Mutations in a helical minibinder against a Clostridiaceae nucleotidyltransferase

The target, a Clostridiaceae nucleotidyltransferase or one domain of it, has the sequence: MIKFGKVDFSKIINNFPKLKNVFSSYGDKIIVAYLFGSCHTKKITPLSDIDFAVLFDYSLTKEEMQKLEQEIFLKITDVLKTDEIDFVILNNAPLSMKYGVIKNKEIIYYSNKLKVVDFESSIVTRYLDFKPIRDEINNEFLRKMIGG

The starting design, a 74-residue minibinder, has the sequence: MSKDFERKVAKVVNKALEALDDDDSDDDDAFFVMPKAISEMAEIAEGANKEERKILRELLRALYSKFVEKYEKR

A model of the two together, with the target as the first chain:
Amino acid sequence: MIKFGKVDFSKIINNFPKLKNVFSSYGDKIIVAYLFGSCHTKKITPLSDIDFAVLFDYSLTKEEMQKLEQEIFLKITDVLKTDEIDFVILNNAPLSMKYGVIKNKEIIYYSNKLKVVDFESSIVTRYLDFKPIRDEINNEFLRKMIGG
Amino acid sequence: MSKDFERKVAKVVNKALEALDDDDSDDDDAFFVMPKAISEMAEIAEGANKEERKILRELLRALYSKFVEKYEKR
């Protein structure tokens, strides 16, 4: 009966400060921590996992990130009283996963505003470059929006 | 470019620019506007055609530049 842990969305909301405290205890080793997926959209099914994603500081090695992931996983399971969670290290994730996270996420914790926005904007920029685009641009619309 | 795209994008971008230009200042309010705008732009990008994706790229670059300008000058 290991899969007893139906995720109660109110449990996540009620424990949000404790979740934030778990991540904040790592300071600037964590650039940003997200909640994403079905828990964020509030479409939790009986077997839904809670999806967390973390972007670690770029100075950390893969070995260091894996160690931190293991520590954080255990602390989150203690807070939520379930091991039915998924944890994604964004540093090594493919673009499609990064895009999926930032499209529909909630920020639990961040340490650096510029690094968060740089990370998120770069993902969307790379997604937009995924398929070739003609050089033609609607300059009238752009002028209206940006400056003018 | 579709009328729906234009409406959605204008709403997202105008709200973000308004918050970034606000001398209220500091801080966390202006910050969270950007992750929210980026999520919304990512959602719009999924349905966007080639021309619309190019427009989104330019607008995202402009918003990013505005954000950096606000926070690096401090």

The site on the target runs from Tyr99 and Lys103, through a loop at Asn104 and Lys105 and the strand residues Ile107 and Tyr110, to a helical surface beginning at Lys113. Binder helices 2 and 3 cover this site, and helices 1 and 3 also reach the target's Phe141 and Met145. All structures and binding outcomes here come from computation, not experiment.

Each mutant is made from, and compared with, the working design, meaning the best so far. Mutated residues always belong to the binder, and the partners they touch belong to the target.

The first mutant combines D27S and L56E. Asp27, in a loop, grazes Lys113, while Leu56 in helix 3 packs on Leu128. The mutant is a far poorer predicted binder, and no reliable bound arrangement emerges. Placing a carboxylate against a leucine is a plausible cause, although the loop mutation may contribute.

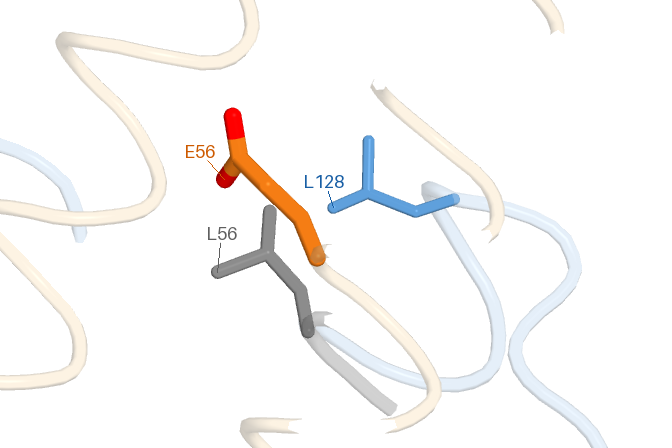
L56E beside target Leu128, with the old side chain gray, the new one orange and target residues blue. Here and below, any dashes link polar atoms that lie close in one sampled model; the text goes by what most predictions agree on, which may be fewer bonds.

R53I replaces a helix 3 arginine that lies against Leu128. The result is a poorer predicted binder. Ile53 touches both Leu128 and Lys131, but binder Leu56 loses its hold on Leu128. A short, β-branched side chain may fit this spot less well than a long, flexible one.

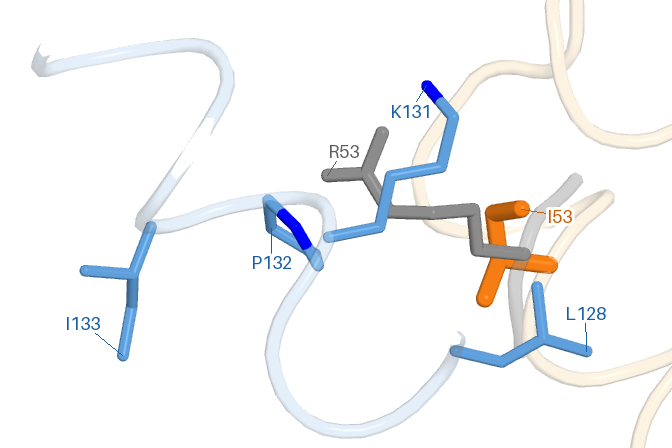
R53I with target Leu128, Lys131, Pro132 and Ile133.

I55A and F67Y both fall in helix 3, where Ile55 contacts Phe141 and Phe67 rests on Lys113, Leu114 and Val117. Together they give a poorer predicted binder. Ala55 has no stable partner, and both Tyr67 and the binder's neighboring Tyr71 lose contact with Lys113. Reduced packing at either site could account for the decline.

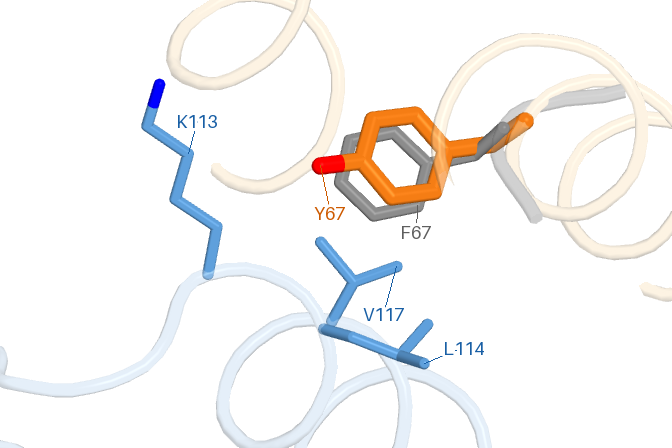
F67Y with target Lys113, Leu114 and Val117.

The next mutant pairs E6Q, at a helix 1 glutamate touching Phe141, with L56F, at the leucine on Leu128. It is a far poorer predicted binder and cannot be placed on the target with confidence. Since phenylalanine is also nonpolar, position 56 may be sensitive to shape as well as polarity, but E6Q confounds that reading.

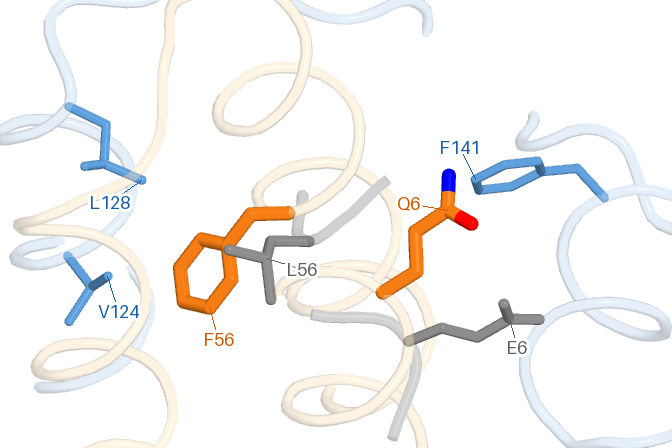
L56F and E6Q with target Val124, Leu128 and Phe141.

A10F and V13W enlarge two helix 1 residues that both pack on Met145. This too is a far poorer predicted binder. Trp13 hydrogen-bonds to the Met145 backbone and packs on Met145 and Ile146, whereas Phe10 only brushes Met145. The contacts do not explain so large a loss; the two rings might disturb the binder's own helix packing.

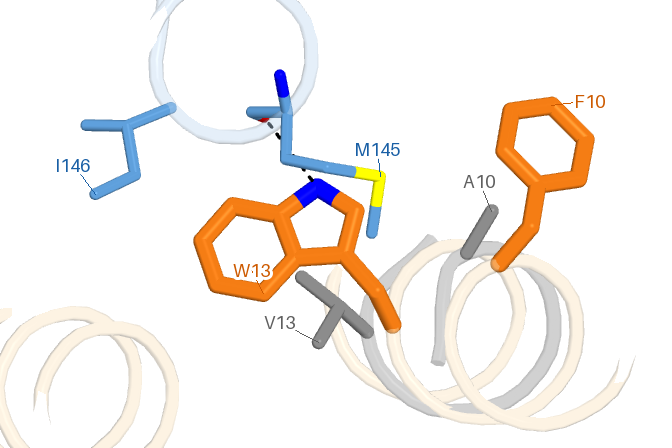
V13W and A10F with target Met145 and Ile146.

P35S and Y64K alter one residue in each main interface helix. Pro35 packs on Ile107 and makes a backbone hydrogen bond to Lys105, while Tyr64 packs on Val117 and Asp118 and hydrogen-bonds to the latter. The mutant is a better predicted binder and becomes the working design. Ser35 keeps the backbone bond and adds hydrogen bonds to Lys105 and Glu120, and Lys64 forms a salt bridge with Asp118. Both appear to trade some packing for a better match to charged neighbors, and neither can be credited alone.

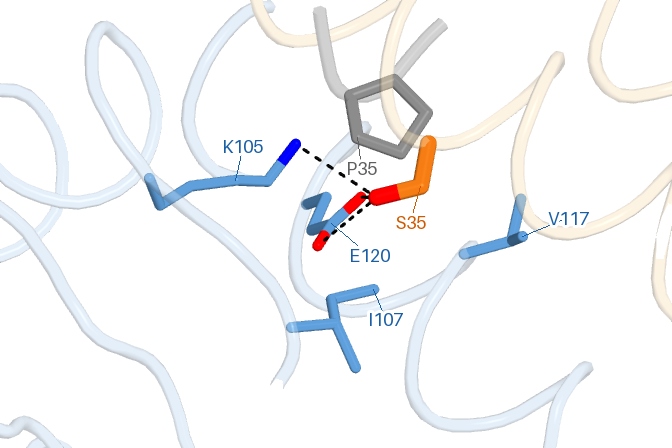
P35S with target Lys105, Ile107, Val117 and Glu120.

A42G and A45K replace two alanines in helix 2. Ala42 packs on Tyr99 and Lys103, with a backbone hydrogen bond to Tyr99, and Ala45 packs on Tyr127 and Leu128. The pair makes a poorer predicted binder. Gly42 retains only the backbone bond. Lys45 gains a salt bridge with Asp129, but the binder shifts, losing the bridge from its Asp28 to target Lys113 and the packing of its Arg53. The alanines probably help the helix sit closely.

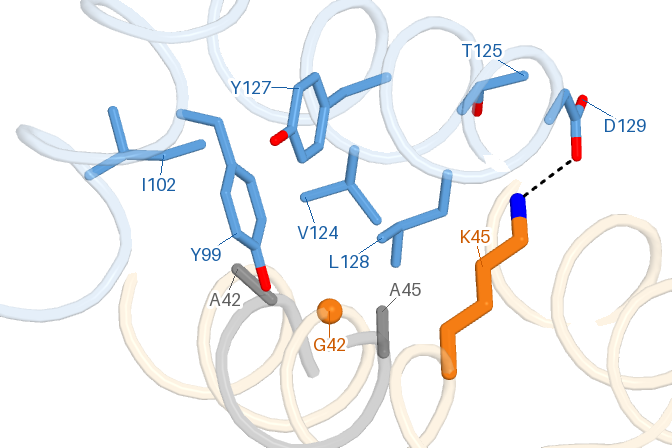
A42G and A45K with target Tyr99, Ile102, Val124, Thr125, Tyr127, Leu128 and Asp129.

E43R reverses the charge of a helix 2 residue that makes only marginal contact with Tyr99 and Lys103. The mutant is a better predicted binder, so Arg43 is carried forward. It packs along Lys103 and hydrogen-bonds to the Lys103 backbone and to Asn104. Although a positive charge beside a lysine might seem unfavorable, the reach and hydrogen-bond donors of arginine likely matter more here.

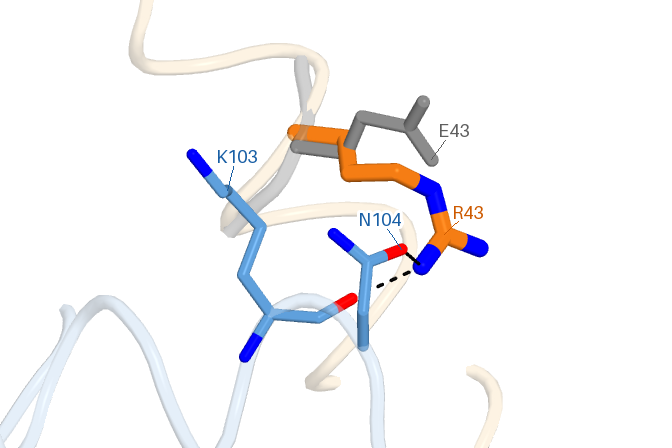
E43R with target Lys103 and Asn104.

A45H is tested with K64F. In the working design, Ala45 touches Tyr127 and Lys64 pairs with Asp118. A far poorer predicted binder results. His45 hydrogen-bonds to Tyr99 and packs on Tyr99, Tyr127, Leu128 and Lys131, while Phe64 packs on Val117 and Asp118 but cannot form the salt bridge. The added contacts evidently fail to compensate for the lost charge pair, for crowding at position 45, or for both.

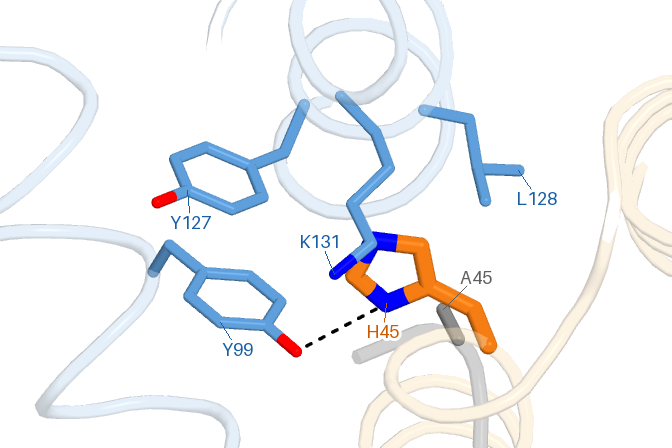
A45H with target Tyr99, Tyr127, Leu128 and Lys131.

A45E and F67Y change the alanine on Tyr127 and the phenylalanine on Lys113, Leu114 and Val117. The combination is a far poorer predicted binder. Glu45 leaves Tyr127, hydrogen-bonds to Tyr99 and forms a salt bridge with Lys131; Tyr67 again lacks the Lys113 contact. Neither charge at position 45 has helped in its pairing, which suggests that space there is limited.

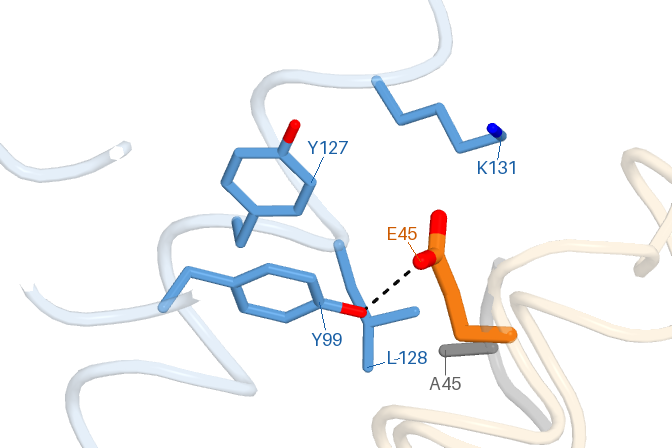
A45E with target Tyr99, Tyr127, Leu128 and Lys131.

A42F and L60W introduce aromatic rings at Ala42, which sits against Tyr99 and Lys103, and at Leu60, which covers Ser121 and Val124. The mutant is a far poorer predicted binder. Phe42 reaches Tyr127 but gives up the backbone bond to Tyr99, and Trp60 hydrogen-bonds to Ser121 but leaves Val124. Binder Met34 and Ile38 also lose their contacts with target Val117 and Ser121, respectively, as if the extra bulk props the surfaces apart.

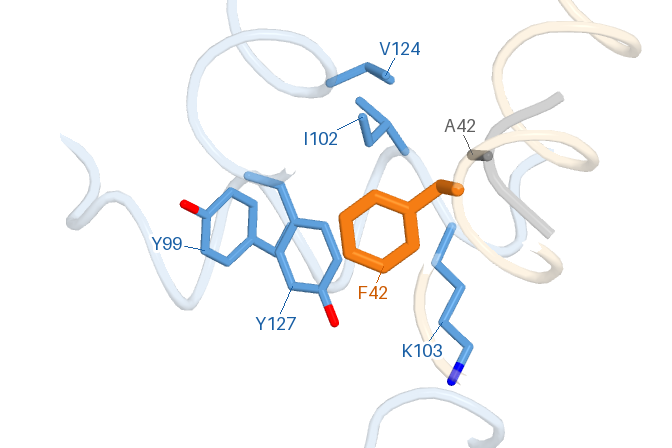
A42F with target Tyr99, Ile102, Lys103, Val124 and Tyr127.

F31L and L60F exchange leucine and phenylalanine at two sites. Phe31 in helix 2 nestles among Ile107, Tyr110, Lys113, Val116 and Val117, and Leu60 lies on Ser121 and Val124. The exchange yields a far poorer predicted binder. Leu31 no longer reaches Val117, and although Phe60 keeps both partners, binder Asp28 loses its salt bridge and binder Ile38 parts from target Ser121. An underfilled pocket at position 31 and excess bulk at 60 are both plausible.

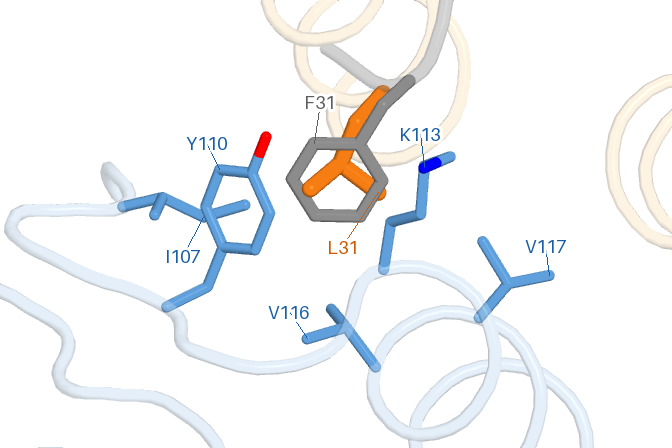
F31L with target Ile107, Tyr110, Lys113, Val116 and Val117.

F31E and L60V revisit the same pocket phenylalanine and the leucine on Ser121 and Val124. Again the mutant is a far poorer predicted binder. Glu31 loses Ile107 and Val117 and brings its negative charge close to Glu120, while Val60 trades Val124 for Thr125. Binder Asp27 takes over the Lys113 salt bridge from binder Asp28. A carboxylate probably suits this largely nonpolar pocket badly, and valine may be too short.

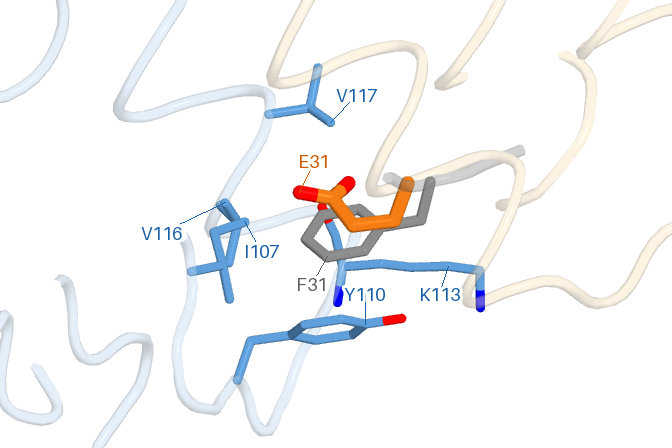
F31E with target Ile107, Tyr110, Lys113, Val116 and Val117.

S39N accompanies L60M. Ser39 in helix 2 hydrogen-bonds to Lys105 and the Ile102 backbone, and Leu60 packs on Ser121 and Val124. This mutant is a poorer predicted binder. Asn39 directs its bonds to the backbone and side chain of Lys105, abandoning Ile102, while Met60 preserves the leucine's contacts. The small hydroxyl may bridge the two target residues better, though a cost from methionine is not excluded.

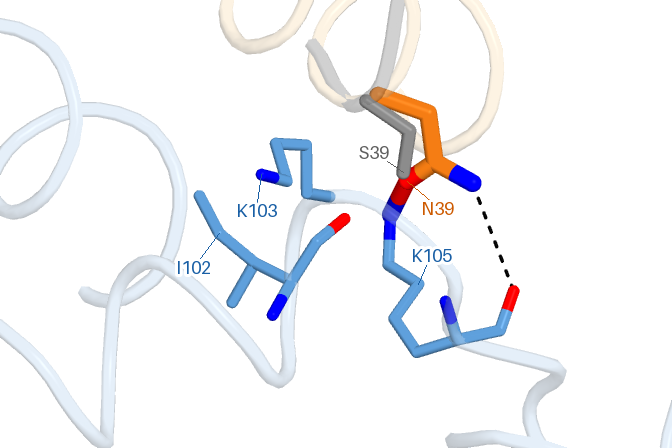
S39N with target Ile102, Lys103 and Lys105.

A45P and F67W replace the alanine touching Tyr127 and the ring resting on Lys113, Leu114 and Val117. They produce a far poorer predicted binder. Trp67 retains all three partners, but Pro45 makes no lasting contact. Proline lacks the backbone NH that a helix normally uses and may distort helix 2, although the larger ring could also be responsible.

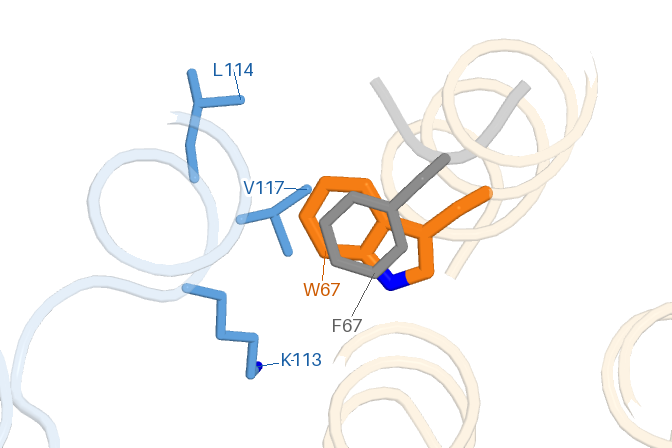
F67W with target Lys113, Leu114 and Val117.

F31Q and S39M alter the phenylalanine in the pocket between Ile107 and Val117 and the serine bonded to Ile102 and Lys105. The mutant is a far poorer predicted binder, with no dependable model of the complex. A likely reason is that each mutation mismatches its surroundings, putting an amide in a nonpolar pocket and a nonpolar chain in place of a hydrogen-bonding hydroxyl.

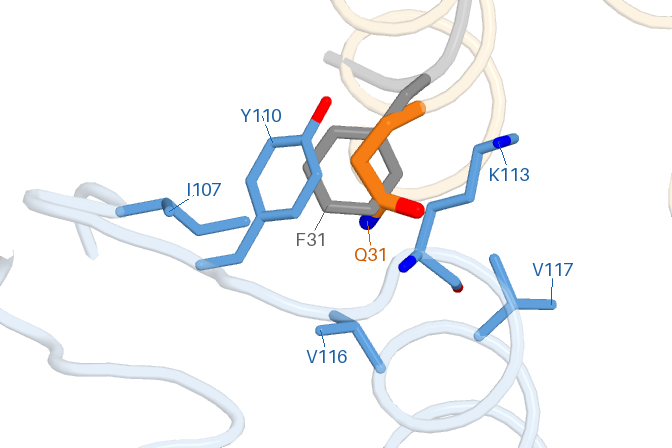
F31Q with target Ile107, Tyr110, Lys113, Val116 and Val117.

F31Y and F67V change the two phenylalanines that share Lys113 and Val117 as partners. The outcome is a far poorer predicted binder. Tyr31 keeps every pocket contact, whereas Val67 holds only Val117, and binder Met34 and Ile38 each lose a contact. Thinner packing at position 67 is the more visible defect, but the pocket may also disfavor the added hydroxyl.

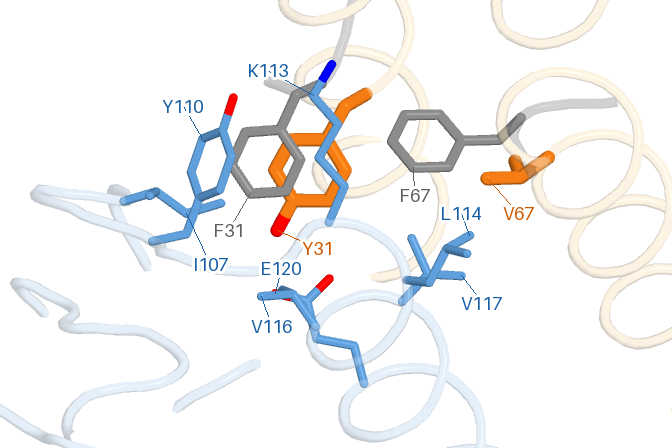
F31Y and F67V with target Ile107, Tyr110, Lys113, Leu114, Val116, Val117 and Glu120.

D21N is combined with Y71E. Asp21 in helix 1 has no regular target partner, and Tyr71 near the end of helix 3 packs on Leu114. The mutant is a better predicted binder, and both mutations enter the working design. Asn21 remains uninvolved and Glu71 still packs on Leu114, so the contacts leave the gain unexplained. A negative charge near the target's Lys113 might help, but no salt bridge to Glu71 appears.

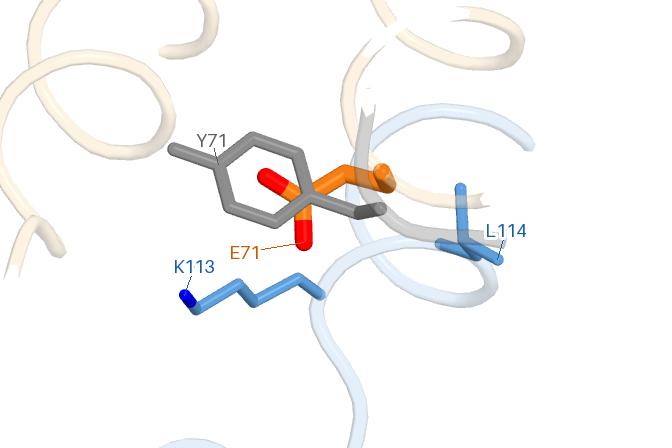
Y71E with target Lys113 and Leu114.

F32V and R53M replace Phe32, which packs on Ile107 and Tyr110, and Arg53, which now lies along Leu128, Lys131 and Pro132. The mutant is about as good a predicted binder as the working design, which stays unchanged. Val32 loses its contacts, while Met53 keeps all three. Unless the two effects offset each other, the ring at position 32 is dispensable, and position 53 depends more on a long, unbranched chain than on charge, consistent with the R53I result.

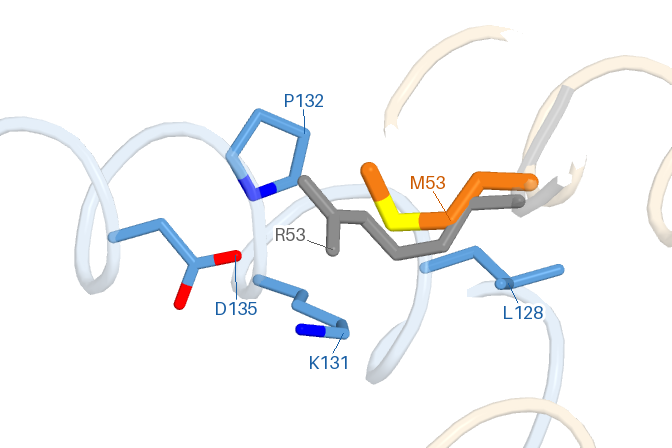
R53M with target Leu128, Lys131, Pro132 and Asp135.

The best design overall carries D21N, P35S, E43R, Y64K and Y71E. It is a far better predicted binder than the starting design, and its interface is modelled with confidence. Its sequence is: MSKDFERKVAKVVNKALEALNDDDSDDDDAFFVMSKAISEMARIAEGANKEERKILRELLRALKSKFVEKEEKR

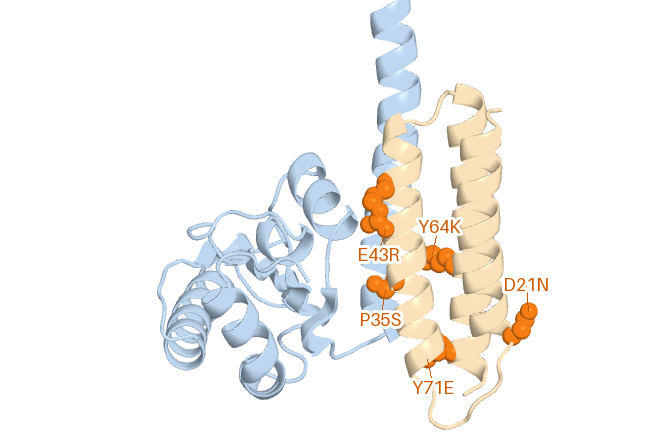
The final complex, with the target pale blue, the binder pale orange and side chains that differ from the start shown as orange spheres.

For this target, the predictions favor an interface carried by binder helices 2 and 3; the initial contacts around target Phe141 and Met145 are absent from the final model. Its nonpolar center uses binder Phe31 in the pocket of target Ile107, Tyr110, Val116 and Val117, and binder Phe67 over target Lys113, Leu114 and Val117. Leucines at binder positions 56 and 60 cover target Leu128 and Val124, and alanines at 42 and 45 suit the close approach to target Tyr99 and Tyr127. Binder position 53 appears to want a long, flexible side chain.

Around this center, the predictions favor matched polar groups: serines at binder positions 35 and 39 for target Lys105, Glu120 and the Ile102 backbone, arginine at 43 for target Lys103 and Asn104, and lysine at 64 for target Asp118. Binder Asp28, Glu46 and Arg57 supply further salt bridges, to target Lys113, Lys103 and Asp129. The changes to avoid are polar or smaller residues at binder position 31, replacement of its Phe67 or either leucine, and bulk, charge or helix-breaking residues at 42 and 45, even when these add contacts. Most of this advice rests on paired mutations, and among the gains only E43R is isolated.